Scientist: The target is sarcosine oxidase subunit gamma from Yoonia.

Target sequence: MARLIALGAFGDLLPLQVGDVTCTEVVRETLFSVAPYRGQQKAVSAGLKTQLGLTLPAVGRRRAAGDVICQWIGHDAWIVSAPVTLDGLAAVTDQSDGYATLEITGASVEAVLARLVPLDLRSATFKVNHTARSLLGHLPVSITRTGPQAFEVMVMRSMAASLVHDLQEAMTGVAARGSA

Starting minibinder: DDEDGEKFTKEEVAKALRLALKQKGLSPEQIEKIVEEFIKNFKGDPETGKFSVEDITYILQWAKQKVAEANQ

This is the structural model for those sequences.
Amino acid sequence: MARLIALGAFGDLLPLQVGDVTCTEVVRETLFSVAPYRGQQKAVSAGLKTQLGLTLPAVGRRRAAGDVICQWIGHDAWIVSAPVTLDGLAAVTDQSDGYATLEITGASVEAVLARLVPLDLRSATFKVNHTARSLLGHLPVSITRTGPQAFEVMVMRSMAASLVHDLQEAMTGVAARGSA
Amino acid sequence: DDEDGEKFTKEEVAKALRLALKQKGLSPEQIEKIVEEFIKNFKGDPETGKFSVEDITYILQWAKQKVAEANQ
């Protein structure tokens, strides 16, 4: 049986650069959604600590231990980038092919995102490892600050091309207004 | 983000320990022996009986040593 070469969620749409802003694919081999059963969040947090070296972050937060992340994604659920064993404590679902994630970086990144996202993303308000469930244009996304001029945007895999299109349009608009 | 302030009951730590040992492929008999020793030997905070994140890290290292000793 011949094996097909797997394309990333964004195919050849990334990398993308317009002006001083760049979008690149974030590749994670695995993603698992974790939804703790009622009353079990603390046990789940202890379980993540013992297995992955990180505890369950609060609502609106992300934690990382090396390359492994755990990120709140809304509705009492988190996404974890490594396999976990939480039988009896949480619903764990393999989502490795369910999401598409890109990193958007650059000096103008906040200006680009401000055209699309109805949140105050300035660093004083939305700090590194803060994450939010929001719309980007009309697309439901998770958006996370990862650095002073860096964000991750995660979307359902089926919406990957729409995400890139909307970002490219906003990046073009910002570049047209810039003095550079 | 208040990871260091998070506290856990002995029951929560025991559940986490069981799952971590199961992930490592230990038998149910091996797991319950180690968990029984944890319950017997670790009391947590004298006033609350709860465990910190640092306590969990230590307990995991202790449990790994118990696994290594049993496999000799």
């Amino acid at each position: 049986m011949a094996r097909l070469i797997a394309l990333g969620a964004f195919g050849d749409l990334l990398p993308l650069q317009v002006g001083d802003v760049t979008c690149t694919e974030v590749v994670r081999e695995t993603l698992f959604s974790v939804a703790p059963y009622r009353g079990q969040q603390k046990a789940v947090s202890a379980g993540l600590k013992t297995q992955l070296g990180l505890t369950l972050p609060a609502v609106g937060r992300r934690r990382a231990a090396g390359d492994v992340i755990c990120q709140w994604i809304g509705h009492d659920a988190w996404i974890v980038s490594a396999p976990v064993t939480l039988d009896g404590l949480a619903a764990v679902t393999d989502q490795s092919d369910g999401y598409a994630t890109l990193e958007i970086t650059g000096a103008s990144v906040e200006a680009v995102l401000a055209r699309l996202v109805p949140l105050d993303l300035r660093s004083a308000t939305f700090k590194v490892n803060h994450t939010a469930r929001s719309l980007l244009g009309h697309l439901p996304v998770s958006i996370t600050r990862t650095g002073p001029q860096a964000f991750e945007v995660m979307v359902m895999r089926s919406m990957a091309a729409s995400l890139v299109h909307d970002l490219q349009e906003a990046m073009t608009g910002v570049a047209a207004r810039g003095s550079a | 983000d208040d990871e260091d302030g998070e506290k856990f009951t002995k029951e929560e730590v025991a559940k986490a320990l069981r799952l971590a040992l199961k992930q490592k492929g230990l038998s149910p008999e091996q797991i319950e022996k180690i968990v029984e020793e944890f319950i017997k030997n670790f009391k947590g905070d004298p006033e609350t009986g709860k465990f910190s994140v640092e306590d969990i890290t230590y307990i995991l290292q202790w449990a790994k040593q118990k696994v290594a000793e049993a496999n000799q």

All the structures and binding changes discussed here are computational predictions, not experimental observations.

What happens with E12D in the binder's first helix?

Colleague: That mutant ranks better and becomes the template, the design that further edits build on. Aspartate keeps glutamate's negative charge on a shorter side chain and still rests against the target's K42 and A43. Nearby, binder K15 gains contact with target L89, while binder K7 loses a backbone hydrogen bond to target K42. The shorter residue may let the helix settle more favorably.

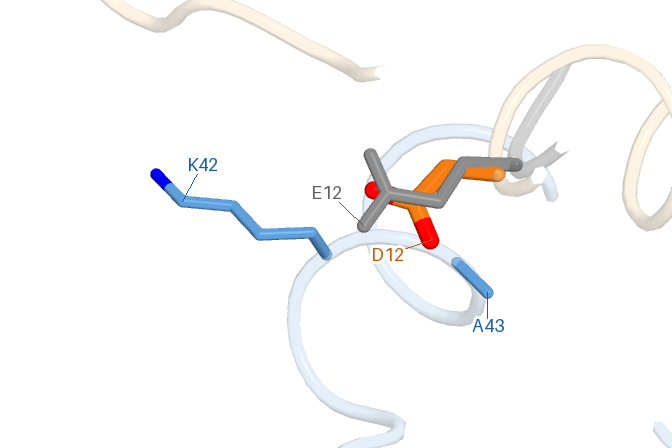
E12D beside target K42 and A43, with the old side chain in gray, the new one in orange and target residues in blue. Dashes in these pictures mark polar contacts in a single prediction; the text follows the consensus of the predictions, so the two can differ.

Scientist: How about F8M, in the loop before that helix?

Colleague: It ranks far worse, so the template stays. Binder F8 lies against K42, S45 and A46 on a target helix, and with methionine there is no reliable prediction of how the binder sits. Both residues are hydrophobic, which suggests that this surface needs the shape of the flat, rigid ring as well.

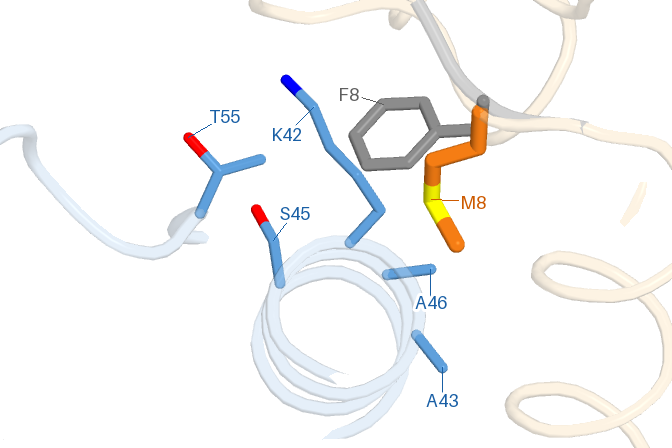
F8M laid onto the earlier design's pose, near target K42, S45 and A46.

Scientist: What if D1V at the binder's N terminus is combined with L19A in the first helix?

Colleague: The pair ranks far worse and is dropped. In the template, D1 forms a salt bridge with target R63, and L19 nestles against target T85, L86 and L89. Valine removes the charge, alanine removes most of the hydrophobic bulk, and the mutant's placement becomes uncertain. Either loss could be responsible.

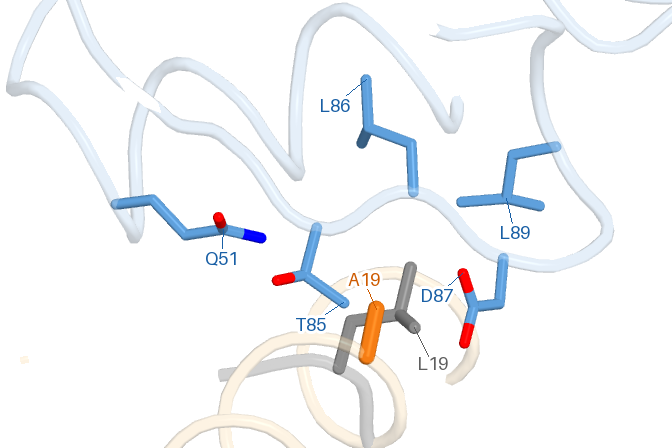
L19A with target T85, L86 and L89 among the surrounding residues.

Scientist: And F8N in the loop with A20G in the first helix?

Colleague: This mutant also ranks far worse than the template, with no dependable bound arrangement. A small polar amide replaces the ring that covered target K42, S45 and A46. Binder A20 only grazes target T50 and Q51, but glycine tends to destabilize helices, so both edits may contribute.

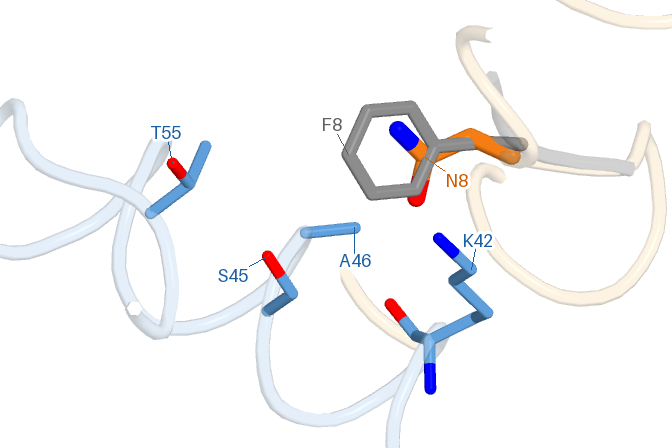
F8N superimposed on the earlier design's pose, with target K42, S45, A46 and T55.

Scientist: What does E3A do on its own?

Colleague: It ranks far worse, and glutamate stays. From the binder's opening loop, E3 hydrogen-bonds to target T55 and lies against both T55 and R63. Alanine cannot make that side-chain bond and only brushes R63. Binder K15 also loses its contact with target L89. The long polar side chain probably helps fasten the loop to the target.

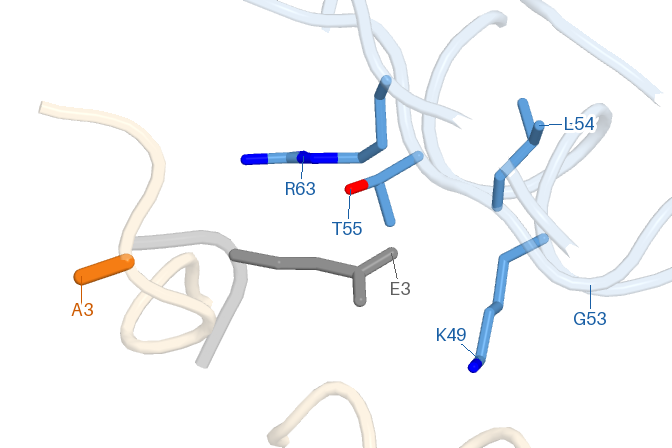
E3A near target K49, T55 and R63.

Scientist: Suppose the loop takes E3L and F8W together?

Colleague: The ranking is far worse, and the binder cannot be placed with confidence. Leucine has no side-chain group to hydrogen-bond with target T55. Tryptophan remains aromatic but may be too large for phenylalanine's spot against target K42, S45 and A46. Their effects cannot be separated, and neither is kept.

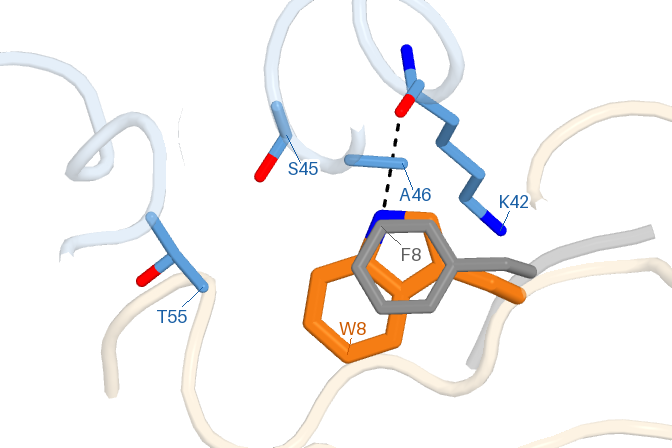
F8W alongside target K42, S45, A46 and T55.

Scientist: How does Q23N in the first helix fare?

Colleague: It ranks better, so the template now carries E12D and Q23N. Binder Q23 touched target Q51 and hydrogen-bonded to it, whereas the shorter asparagine has no consistent partner on the target. The contacts don't explain this improvement.

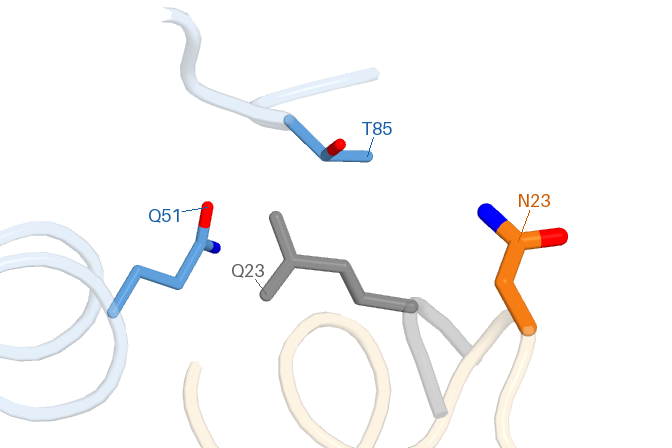
Q23N with target Q51 and T85.

Scientist: What about F8I together with D12S?

Colleague: Against the new template it ranks far worse, and it is set aside without a trustworthy pose. Branched isoleucine may fit the target helix less well than a flat ring. Serine, meanwhile, removes a negative charge beside the target's positive K42. Both are plausible costs, but this mutant isolates neither.

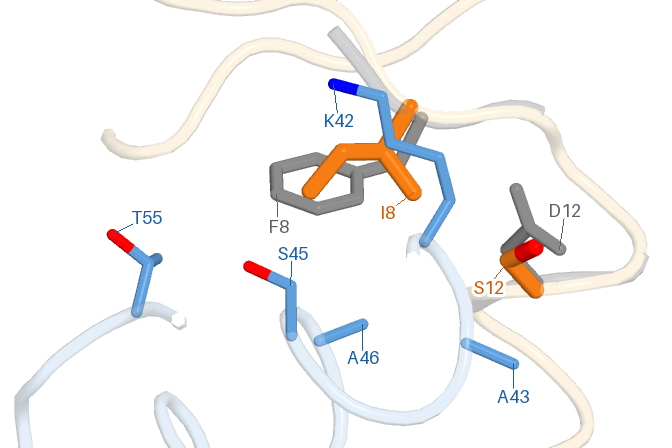
F8I and D12S laid onto the earlier design's pose, by target K42, A43, S45 and A46.

Scientist: And A20F in the first helix, paired with S52T in the loop before the third?

Colleague: That combination ranks better, and both edits join the template. Binder A20 had glancing contact with target T50 and Q51, and even the much larger phenylalanine only skims T50. Binder residue 52 makes no lasting target contact as serine or threonine. Elsewhere, binder N23 gains a hydrogen bond to target T85. The benefit may be indirect, perhaps through the binder's own packing, and it can't be assigned to either edit alone.

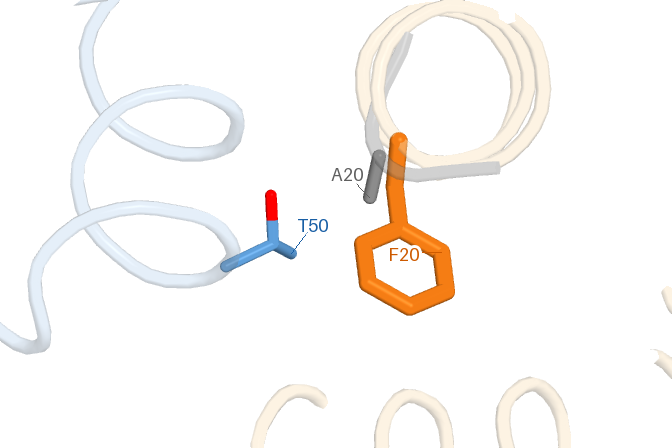
A20F next to target T50.

Scientist: Does D2E in the opening loop change anything?

Colleague: It ranks about the same, so the template keeps D2. Either acidic residue makes only slight contact with target R63. Binder D1 gains a salt bridge to target R61, while binder N23 loses its hydrogen bond to target T85. These changes may offset each other, or both may matter little.

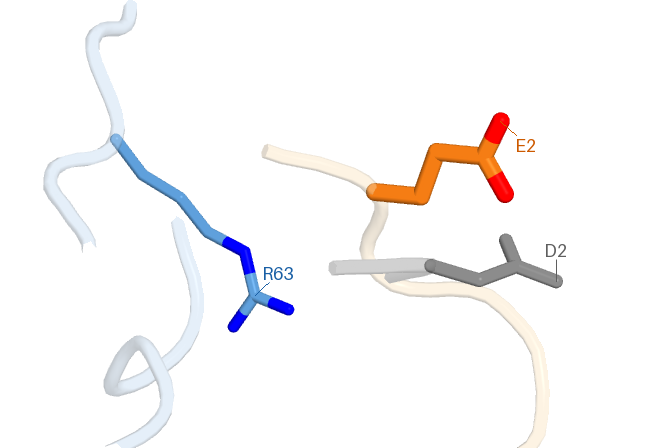
D2E beside target R63.

Scientist: What comes of K15N in the first helix?

Colleague: That one ranks far worse, and lysine is retained. Binder K15 hydrogen-bonds to target Q40 and lies along target A43 and L89. Lysine suits such a mixed site because it has a long hydrocarbon stem and a charged tip. Asparagine is probably too short to do both jobs, although the mutant's pose is too uncertain to show what is lost.

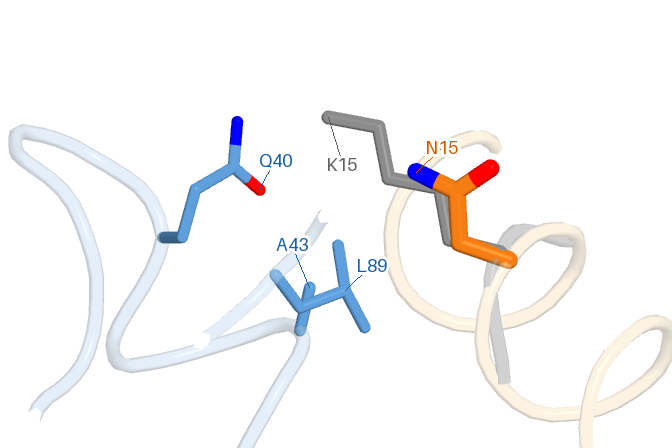
K15N with target Q40, A43 and L89.

Scientist: How about F8I with L60K, which is in the third helix?

Colleague: Together they rank far worse, with no convincing docked structure, and are discarded. Besides removing the ring, this mutant puts a charge where binder L60 meets target T50. Every mutant lacking F8 has fared badly, though only F8M changes that position alone.

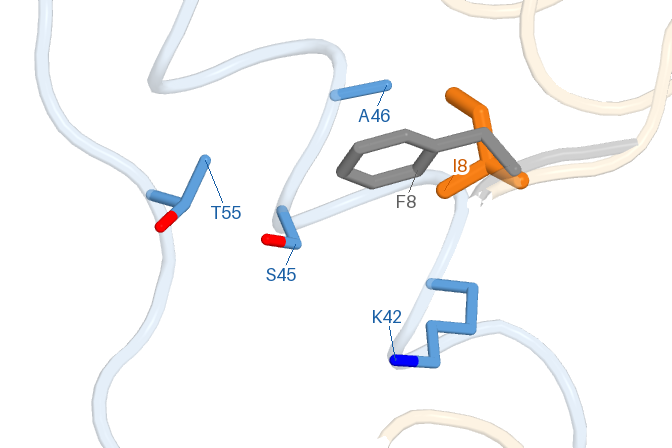
F8I overlaid on the earlier design's pose, with target K42, S45, A46 and T55.

Scientist: What is the effect of E6L in the opening loop?

Colleague: It ranks worse, leaving the template unchanged. Binder E6 rests against target K42, forms a salt bridge with it and hydrogen-bonds to target S45. Leucine can make neither polar interaction and contacts target T55 instead, while binder I56 loses touch with target A46. The new contact apparently doesn't make up for the losses.

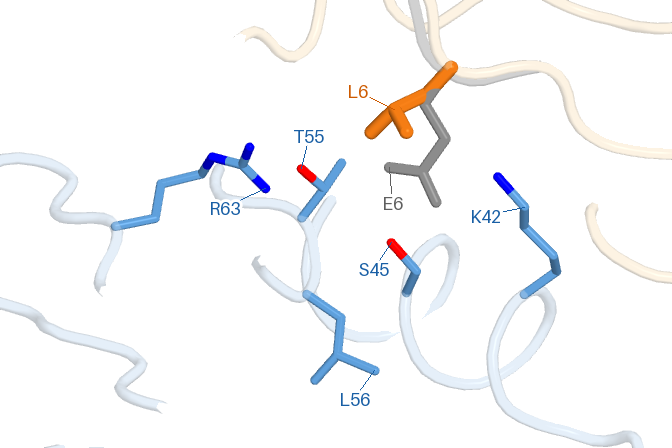
E6L among target residues including K42, S45 and T55.

Scientist: And K10R with L19V, both in the first helix?

Colleague: The mutant ranks far worse and isn't carried forward. Neither lysine nor arginine at binder position 10 engages the target steadily. At position 19, valine still touches target L89 but loses leucine's contacts with T85 and L86. That shorter reach makes L19V the likelier cause, although an effect of K10R can't be excluded.

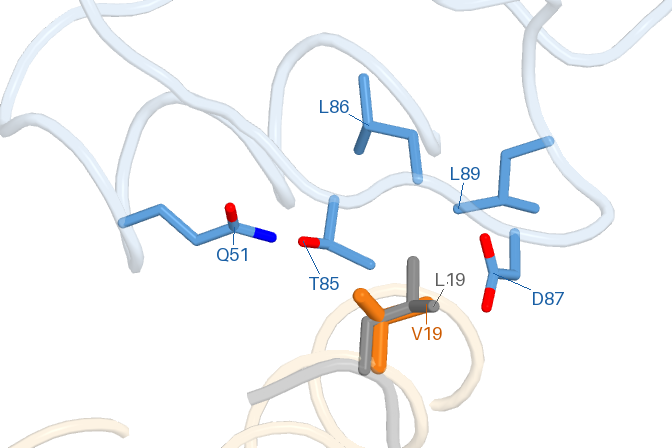
L19V near target T85, L86 and L89.

Scientist: Where does I56D in the third helix rank?

Colleague: Far worse than the template, so isoleucine stays. Binder I56 sits against target A46 and K49, whose methyl group and hydrocarbon stem can suit a nonpolar neighbor. Aspartate might seem a good partner for lysine, but no clear binding pose emerges. The likely costs are lost hydrophobic packing and a partly buried charge.

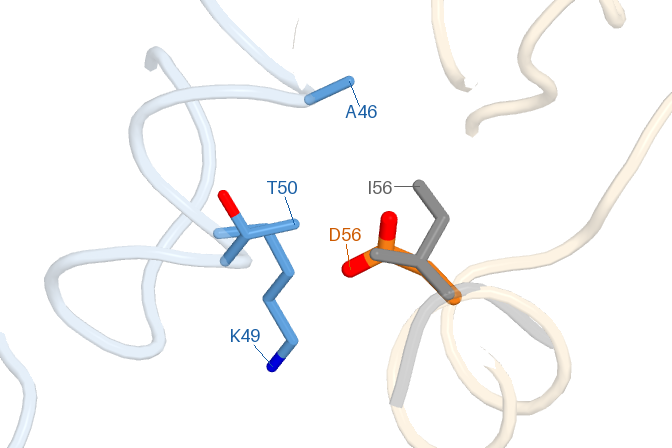
I56D laid onto the earlier design's pose, with target A46, K49 and T50.

Scientist: What about L60Y, a turn further along that helix?

Colleague: It ranks far worse and is not adopted. Tyrosine still contacts target T50, as leucine did, but binder I56 loses its contact with target K49. The bulkier ring may disturb how the helix sits, though that contact change hardly explains so large a drop.

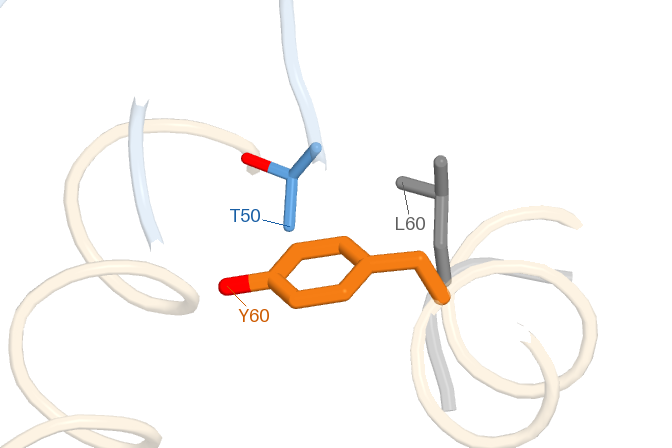
L60Y beside target T50.

Scientist: Which design is best overall?

Colleague: The template carrying E12D, A20F, Q23N and S52T. It ranks far better than the starting design, and its interface is predicted with confidence.

Final sequence: DDEDGEKFTKEDVAKALRLFLKNKGLSPEQIEKIVEEFIKNFKGDPETGKFTVEDITYILQWAKQKVAEANQ

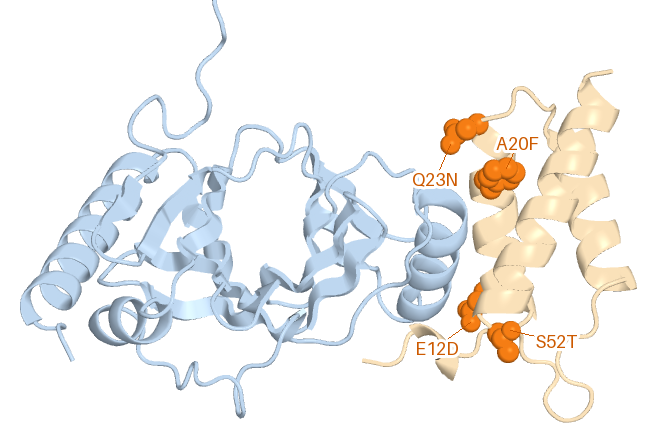
The whole final complex, with the target in pale blue, the binder in pale orange and side chains that differ from the start as orange spheres.

Scientist: So what does this target want from a binder?

Colleague: The predictions favor an acidic opening loop that meets the target's basic and hydroxyl-bearing residues. In the final model, binder D1 pairs with target R63, binder E3 with target K49 and T55, and binder E6 with target K42 and S45. Beside them, phenylalanine is favored at binder position 8, covering target K42, S45 and A46.

In the first helix, the predictions prefer aspartate to glutamate at 12 and asparagine to glutamine at 23. They favor a long lysine at 15 reaching target Q40, A43 and L89, and probably leucine at 19 against target T85, L86 and L89. Binder F20 and T52 are supported only as a pair. In the third helix, the aliphatic I56 and L60 are favored against target A46, K49 and T50. Binder A16, K22 and V53 also contact target A46, D87 and K49, respectively, but no edit tests them.

For predicted binding, avoid replacing binder F8, making E3 or E6 nonpolar, shortening K15 or probably L19, putting an acid at 56, or placing a bulky ring at 60. At these positions, side-chain shape and reach appear to matter along with charge and hydrophobicity.